Biochemist: An arginine projects from a helix at the binding site of our target, a stress-response A/B barrel domain-containing protein from Rhodobacterales.

The target sequence is: MIRHCVMLDVPSAAIKDLEVALRDLETLTRTLPGISGFVAGPNRDFEDKTPGYSYGFTLDAKDAAALQSYADDPAHQAIGRRLVALCPKGGDGILVYDLETAN

The starting nanobody is: QVQLQESGGGLVQAGGSLRLSCTTSGFTSDTIALSWFRQAPGEEREFVGAINLETGNTYYADSVKGRFTISRDNAKNTFYLQMNSLKTEDTAVYYCAAIKPLDGVFSSTQYWGQGTQVTVSS

Structure prediction before any mutation:
């Protein structure tokens, strides 16, 4: 299983538009085989380690093939463009890491 | 080639107004956002405000909200920052920037102008 983790550097003024885009993304992920567990929310940054990264989401892909199909989905790519446009640094304001479980 | 050129910087008294311009060239229909940043001496570059080119929505840093306004003139390929009620804390080099998406999820390139100095005196 791969846990896909995304953090976004977005200004507070853009959070409402970000939430709309992330609701559309959640709806899309419900139609994608092998994709589950979508959650999103503000980054509380309790340890002051991630300044600027104000919001994020995670989802689970059953394997790398499922994650690749998600990445290549045209509706996902359109939502990804909306996310990039909300970040002042564009794609450089989006941190992605994919956590592979032992199995 | 995307190119950005800022103008309109200068010296202004506190409480005054100034309008910055960013002339854009080489933009294609795939440019998705335009933004203003500023950098004071010894500080990191700070986000000021942006416009999403697909929605027309504008966003501002809390420090400038209500005082600064972003607008566009598509016929002149020009992007503006109207700065009102200026404070000495607004003294900085102001940069315009553009975001162009690349192939791949969350991939983009950001283009920068050379900057224009704004100095607010008391």
């Amino acid at each position: 299983m791969i846990r896909h983790c995304v953090m976004l550097d977005v200004p507070s003024a853009a959070i409402k538009d970000l939430e709309v885009a992330l609701r559309d993304l959640e709806t899309l992920t419900r139609t994608l085989p092998g994709i589950s567990g979508f959650v999103a929310g503000p980054n509380r940054d309790f340890e002051d380690k991630t300044p600027g990264y104000s919001y994020g989401f995670t989802l689970d892909a059953k394997d790398a093939a499922a994650l690749q199909s998600y990445a290549d989905d045209p509706a996902h790519q359109a939502i990804g463009r909306r996310l990039v446009a909300l970040c002042p640094k564009g794609g450089d304001g989006i941190l992605v890491y994919d956590l592979e479980t032992a199995n | 080639q995307v190119q950005l050129q800022e103008s309109g910087g200068g010296l202004v008294q506190a409480g005054g107004s100034l309008r910055l311009s960013c002339t854009t060239s080489g933009f294609t229909s795939d440019t998705i956002a335009l933004s203003w940043f500023r950098q004071a001496p010894g500080e990191e570059r700070e986000f000021v405000g942006a416009i999403n080119l697909e929605t027309g929505n504008t966003y501002y840093a809390d420090s400038v909200k209500g005082r600064f306004t972003i607008s566009r003139d598509n016929a002149k390929n020009t992007f503006y920052l109207q700065m009102n009620s200026l404070k000495t804390e607004d003294t900085a080099v102001y940069y315009c920037a553009a975001i162009k998406p690349l192939d791949g999820v969350f991939s983009s390139t950001q283009y920068w102008g050379q900057g224009t100095q704004v100095t607010v005196s008391s």

Numbering runs sequentially along each chain, not by an antibody scheme. How are variants compared?

Structural biologist: Each trial makes replacements in the best nanobody so far, the reference, and is judged against it. Structures and binding effects alike are computed rather than measured, and may be mistaken.

Biochemist: Is Pro101Leu + Val105Pro, in CDR3, a gain or a loss for binding?

Structural biologist: A predicted gain, and it becomes the reference. Leu101 keeps proline's contact with target Arg81 and also reaches Val84, while Pro105 gives up valine's contacts with target Ala71 and His76. Binder Asp30 and Glu54 also engage that arginine. Added hydrophobic packing may help, but neither replacement is tested alone.

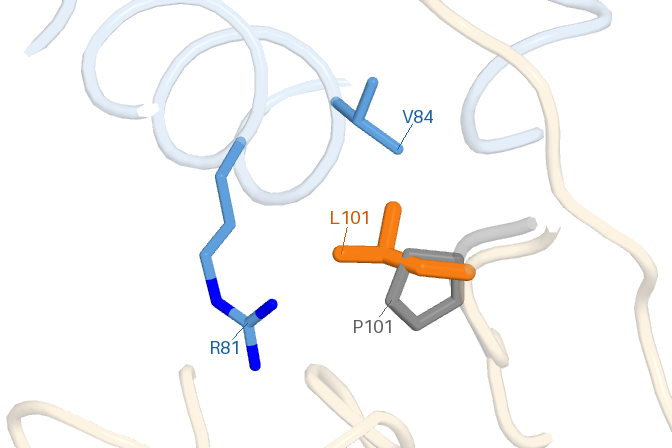
Pro101Leu near target Arg81 and Val84, with the old side chain gray, the new one orange and target residues blue. These views use one predicted model apiece and draw its polar contacts as dashes; only those that persist from model to model count as bonds in the text.

Biochemist: Explain what Tyr59Glu, in CDR2, does to binding.

Structural biologist: It is predicted to impair binding greatly. Tyrosine rests against target Ala13, Ala14 and Leu86, which glutamate only grazes. A carboxylate is probably a poor substitute for a ring on this nonpolar patch.

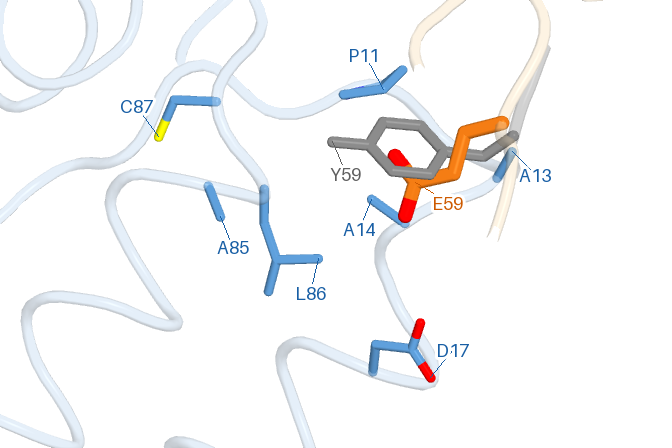
Tyr59Glu near target Pro11, Ala13, Ala14 and Leu86.

Biochemist: Predict the consequence of Ile32Tyr, in CDR1, for target engagement.

Structural biologist: Much weaker engagement is expected. Isoleucine fits against target Val84 and Ala85, whereas tyrosine merely brushes Ala85. Binder Asp30 and Glu54 also lose their salt bridges to target Arg81, so the bulky ring may disturb its surroundings.

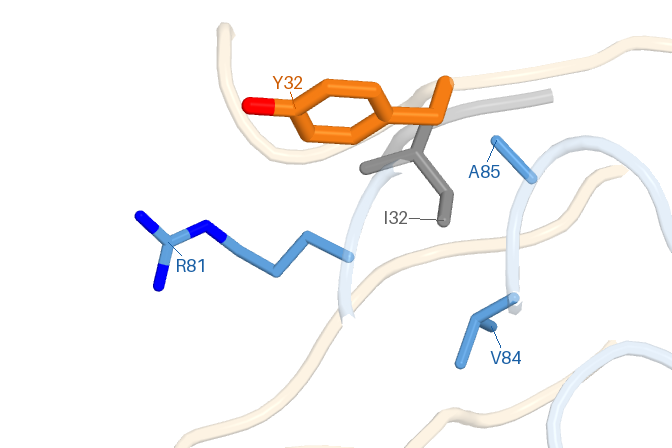
Ile32Tyr beside target Arg81, Val84 and Ala85.

Biochemist: Is Glu54Leu + Ser108Gly a gain or a loss?

Structural biologist: A loss, as modelled. In CDR2, Leu54 lies against target Arg81, Arg82 and Ala85 but cannot keep glutamate's salt bridge. In CDR3, Gly108 still hydrogen-bonds to target Gly91, backbone to backbone. Other contacts go, including binder Asp30's bridge to target Arg81. Lost charge pairing or glycine's flexibility could be responsible.

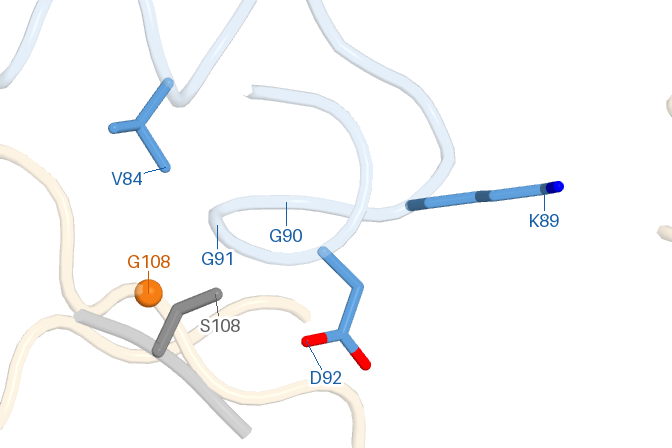
Ser108Gly near target Gly90, Gly91 and Asp92.

Biochemist: What does Gln110Asp, in CDR3, do to binding?

Structural biologist: It impairs predicted binding. Glutamine hydrogen-bonds to the backbone of target Pro88 and leans on Lys89, while aspartate makes no lasting contact. Its shorter reach and lack of a hydrogen-bond donor probably explain this.

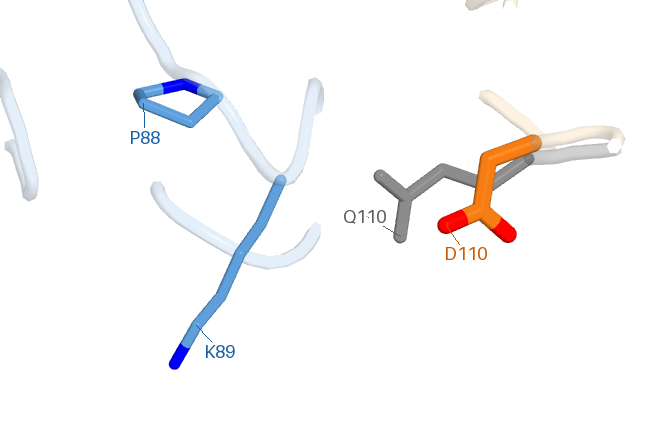
Gln110Asp beside target Pro88 and Lys89.

Biochemist: What do you predict for engagement with Glu54His + Phe106His?

Structural biologist: Far weaker predicted engagement. In the reference, Glu54 pairs with target Arg81, and Phe106 of CDR3 occupies a pocket lined by target Gly80, Leu83, Val84, Ile94 and Val96. The variant cannot be placed reliably on the target, so its contacts offer no explanation.

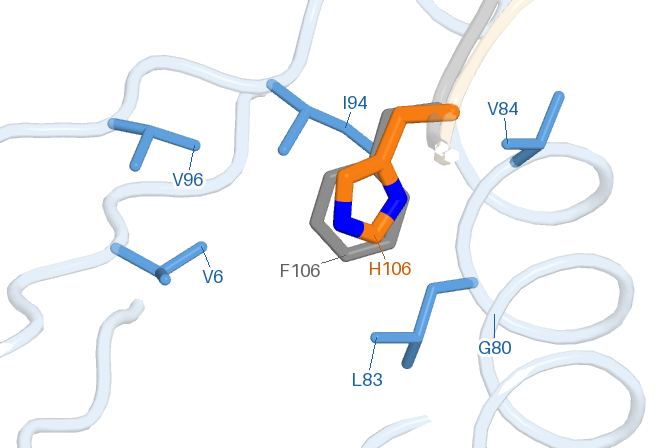
Phe106His with target Leu83, Val84, Ile94 and Val96.

Biochemist: Would you call Asn57Ser + Phe106Leu a gain or a loss?

Structural biologist: A wash in the predictions, so the reference stays. Either residue at CDR2 position 57 only skims target Asp17. Leu106 retains target Gly80, Val84 and Ile94 but loses Leu83 and Val96, suggesting that a smaller hydrophobic group can serve.

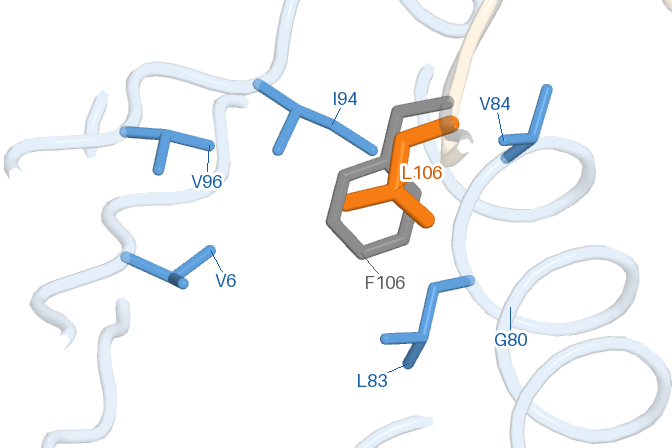
Phe106Leu among target Gly80, Val84 and Ile94.

Biochemist: Explain the effect of Asp103Pro + Phe106Tyr.

Structural biologist: It enhances computed binding, and both replacements enter the reference. Tyr106 keeps phenylalanine's pocket contacts and adds a hydrogen bond to target His76. CDR3 position 103 has no stable target contact before or after. The new bond is a plausible cause, though proline might also stiffen the loop.

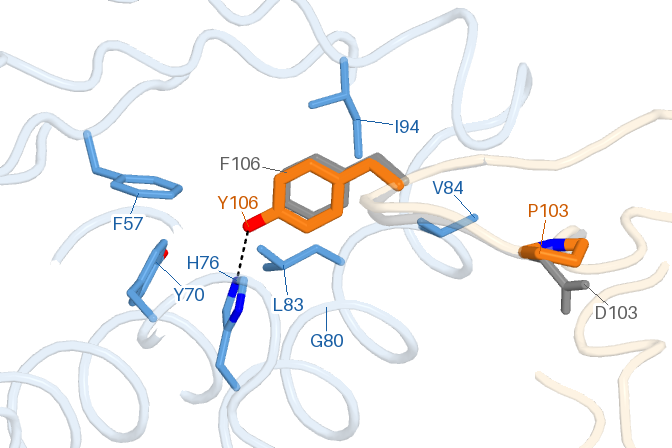
Asp103Pro + Phe106Tyr with target His76, Leu83, Val84 and Ile94.

Biochemist: How should Ala33Gly, in CDR1, affect engagement?

Structural biologist: Little change is expected, and alanine stays. Its faint contact with target Ala85 disappears with glycine, so that methyl group seems to contribute little.

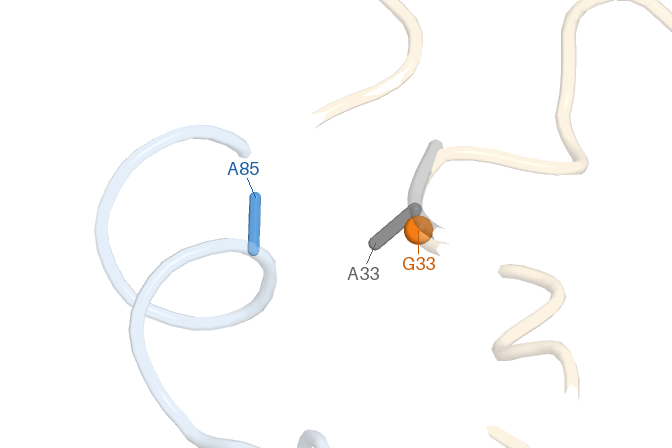
Ala33Gly beside target Ala85.

Biochemist: Is Tyr106Ser a gain or a loss, in your view?

Structural biologist: A predicted loss. Serine keeps only target Ile94 of the pocket contacts and makes no bond to His76. Binder Ile32 and Glu54 also lose packing against target Arg81. So small a side chain probably leaves the pocket underfilled.

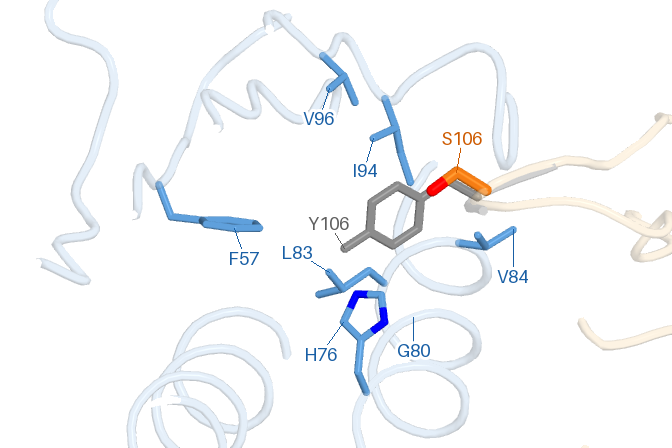
Tyr106Ser among target His76, Val84 and Ile94.

Biochemist: What does Ile99Leu + Ser108Trp, in CDR3, do to binding?

Structural biologist: It severely impairs modelled binding. In the reference, Ile99 meets target Gly90 and Ser108 hydrogen-bonds to the backbone of target Gly91. No dependable bound arrangement emerges for the variant. Tryptophan may be too large so near the target backbone, but this pair cannot establish that.

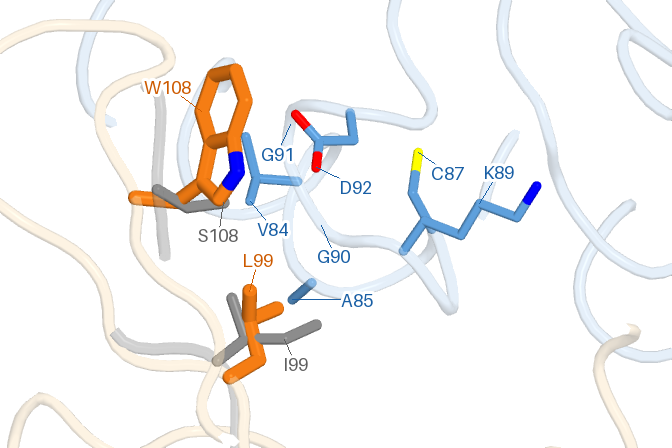
Ile99Leu + Ser108Trp with target Val84, Gly90 and Gly91.

Biochemist: Predict the consequence of Tyr106His + Gln110Glu.

Structural biologist: Engagement is expected to fall sharply. His106 touches only target Ile94, losing the bond to His76. Glu110 stays against target Lys89 but has no donor for the Pro88 backbone. Binder Ile32 also parts from target Arg81. Both replacements may contribute.

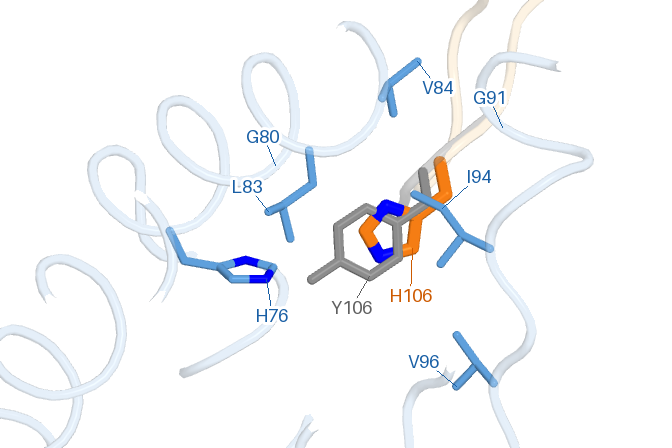
Tyr106His near target His76, Val84 and Ile94.

Biochemist: Does Tyr59Trp bring a gain or a loss?

Structural biologist: Neither, by prediction, so tyrosine stays. Tryptophan covers target Ala13, Ala14, Ala85 and Leu86, but lacks tyrosine's Pro11 contact and its hydrogen bonds to the Ala85 and Leu86 backbone. Binder Ala33 now settles against target Ala85. New packing may offset the lost bonds.

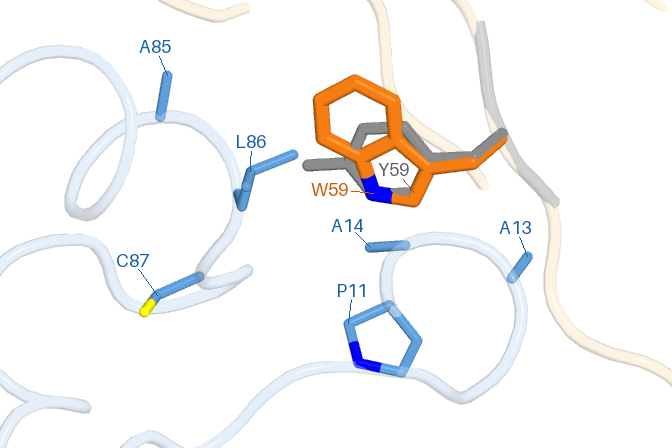
Tyr59Trp near target Ala13, Ala14, Ala85 and Leu86.

Biochemist: Explain what Glu54Asp does to binding.

Structural biologist: It enhances predicted binding and joins the reference. Aspartate keeps the salt bridge to target Arg81 without glutamate's packing against it. The contacts alone don't explain the gain, though a shorter side chain may give up less freedom on pairing.

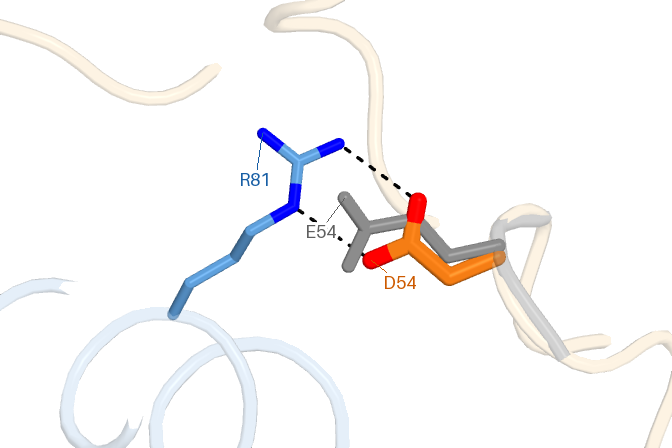
Glu54Asp beside target Arg81.

Biochemist: What follows for engagement from Asn52Gly, in CDR2?

Structural biologist: Essentially no predicted change, and asparagine is retained. It hardly reaches target Ala85, and glycine makes no persistent contact, so there seems little to lose.

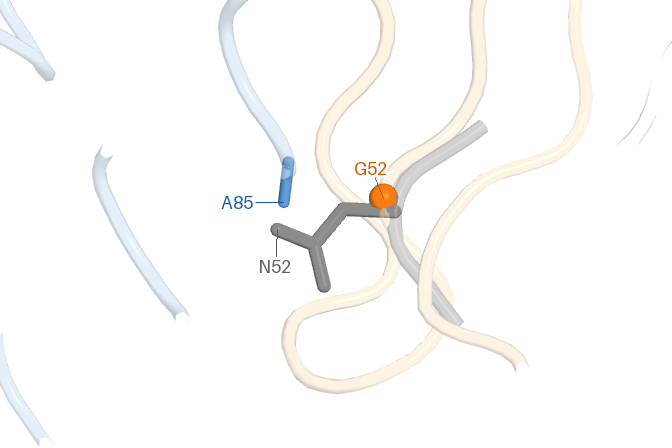
Asn52Gly near target Ala85.

Biochemist: Is Ile32Tyr + Ile99Thr a gain or a loss?

Structural biologist: A large computed loss. Tyr32 meets target Val84 and Ala85 but loses isoleucine's contact with Arg81, and Thr99 only grazes target Pro88 and Gly90. Target Arg81 also loses its salt bridge with binder Asp54 and its hydrogen bond to the backbone of binder Ser29. Ile32Tyr fares badly alone, so it may account for much of this.

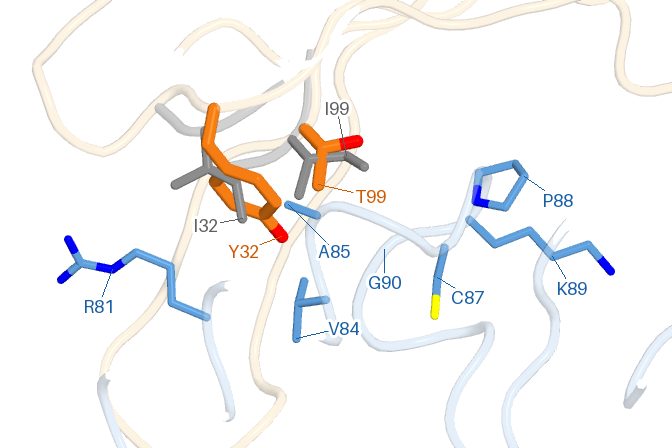
Ile32Tyr + Ile99Thr with target Arg81, Val84, Ala85 and Gly90.

Biochemist: What does Tyr106Gln do to binding?

Structural biologist: It is predicted to impair binding. Glutamine reaches target Val84 and Ile94 but loses Gly80, Leu83 and the bond to His76. A flexible polar chain probably suits this largely nonpolar pocket less well than a ring.

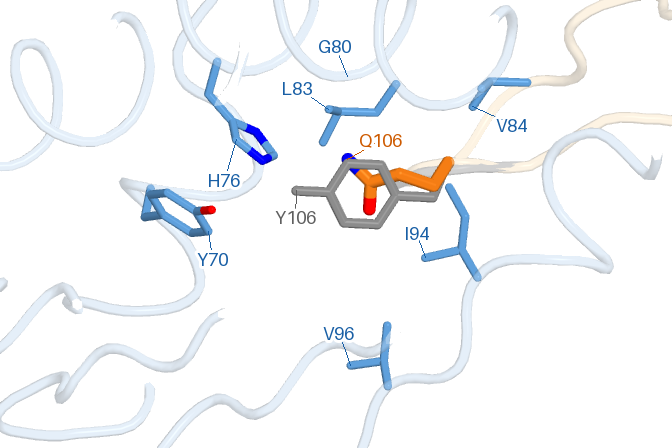
Tyr106Gln among target His76, Leu83, Val84 and Ile94.

Biochemist: Predict how Asn52Leu + Tyr59Phe affects engagement.

Structural biologist: Weaker engagement is expected. Leu52 adds packing against target Ala85 and Leu86. Phe59 keeps tyrosine's nonpolar contacts but cannot hydrogen-bond to the backbone of target Ala85. The missing hydroxyl may matter, yet tryptophan manages without that bond, and leucine could also be responsible.

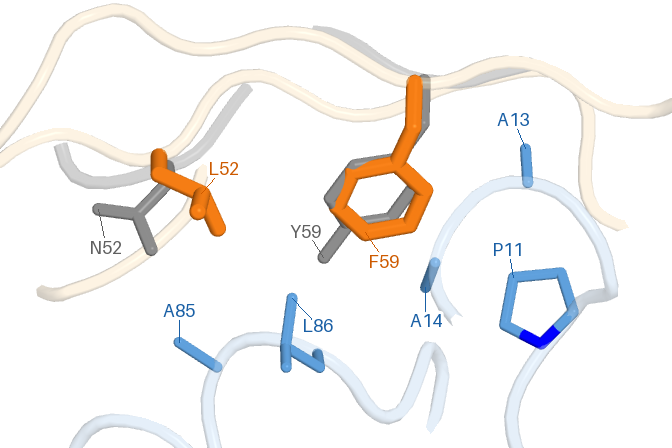
Asn52Leu + Tyr59Phe near target Pro11, Ala85 and Leu86.

Biochemist: Is Ile99Leu alone a gain or a loss?

Structural biologist: A predicted wash, so isoleucine stays. Leucine keeps the contact with target Gly90 and adds Val84, with no evident benefit. This points to tryptophan as the likelier problem in Ile99Leu + Ser108Trp.

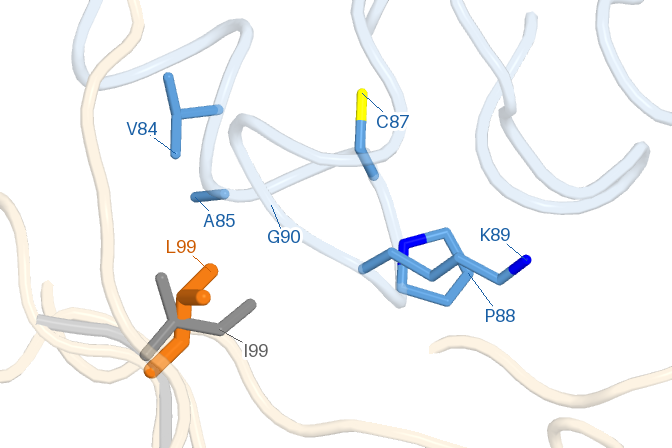
Ile99Leu beside target Val84 and Gly90.

Biochemist: Which design ranks best overall?

Structural biologist: The one carrying Glu54Asp + Pro101Leu + Asp103Pro + Val105Pro + Phe106Tyr, which is predicted to bind far better than the start, with a confidently modelled interface.

Its sequence is: QVQLQESGGGLVQAGGSLRLSCTTSGFTSDTIALSWFRQAPGEEREFVGAINLDTGNTYYADSVKGRFTISRDNAKNTFYLQMNSLKTEDTAVYYCAAIKLLPGPYSSTQYWGQGTQVTVSS

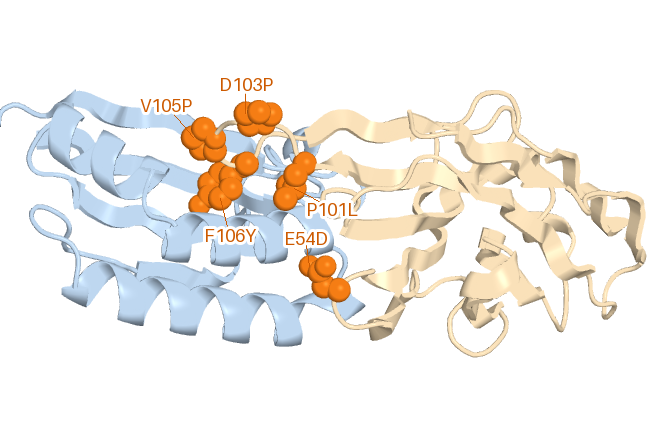
The whole final complex, with the target pale blue, the binder pale orange and side chains that differ from the start as orange spheres.

Biochemist: What does this target want from a binder?

Structural biologist: The predictions favor a sizeable hydrophobic group at binder position 106. Tyrosine fills the pocket and bonds to target His76, although its gain comes together with Pro103, and leucine appears tolerated. Around target Arg81 and Val84, they favor an acid at binder position 54, preferably aspartate, along with isoleucine at 32 and leucine at 101, the latter tested only with Pro105. The patch around target Ala13 and Leu86 suits tyrosine or tryptophan at binder position 59.

Along target Pro88 to Gly91, they favor isoleucine or leucine at binder position 99, with Ser108 and Gln110 hydrogen-bonding to the target backbone. The binder's framework residues Phe37 and Phe47 cover target Pro88, and its Asp62 bonds to target Ser12, though none of these is varied. Binder positions 33 and 52 tolerate glycine.

The predictions argue against tyrosine at binder position 32, glutamate at 59, serine or glutamine at 106 and aspartate at 110. Histidine at 106 and tryptophan at 108 also look best avoided, on the less certain evidence of paired replacements.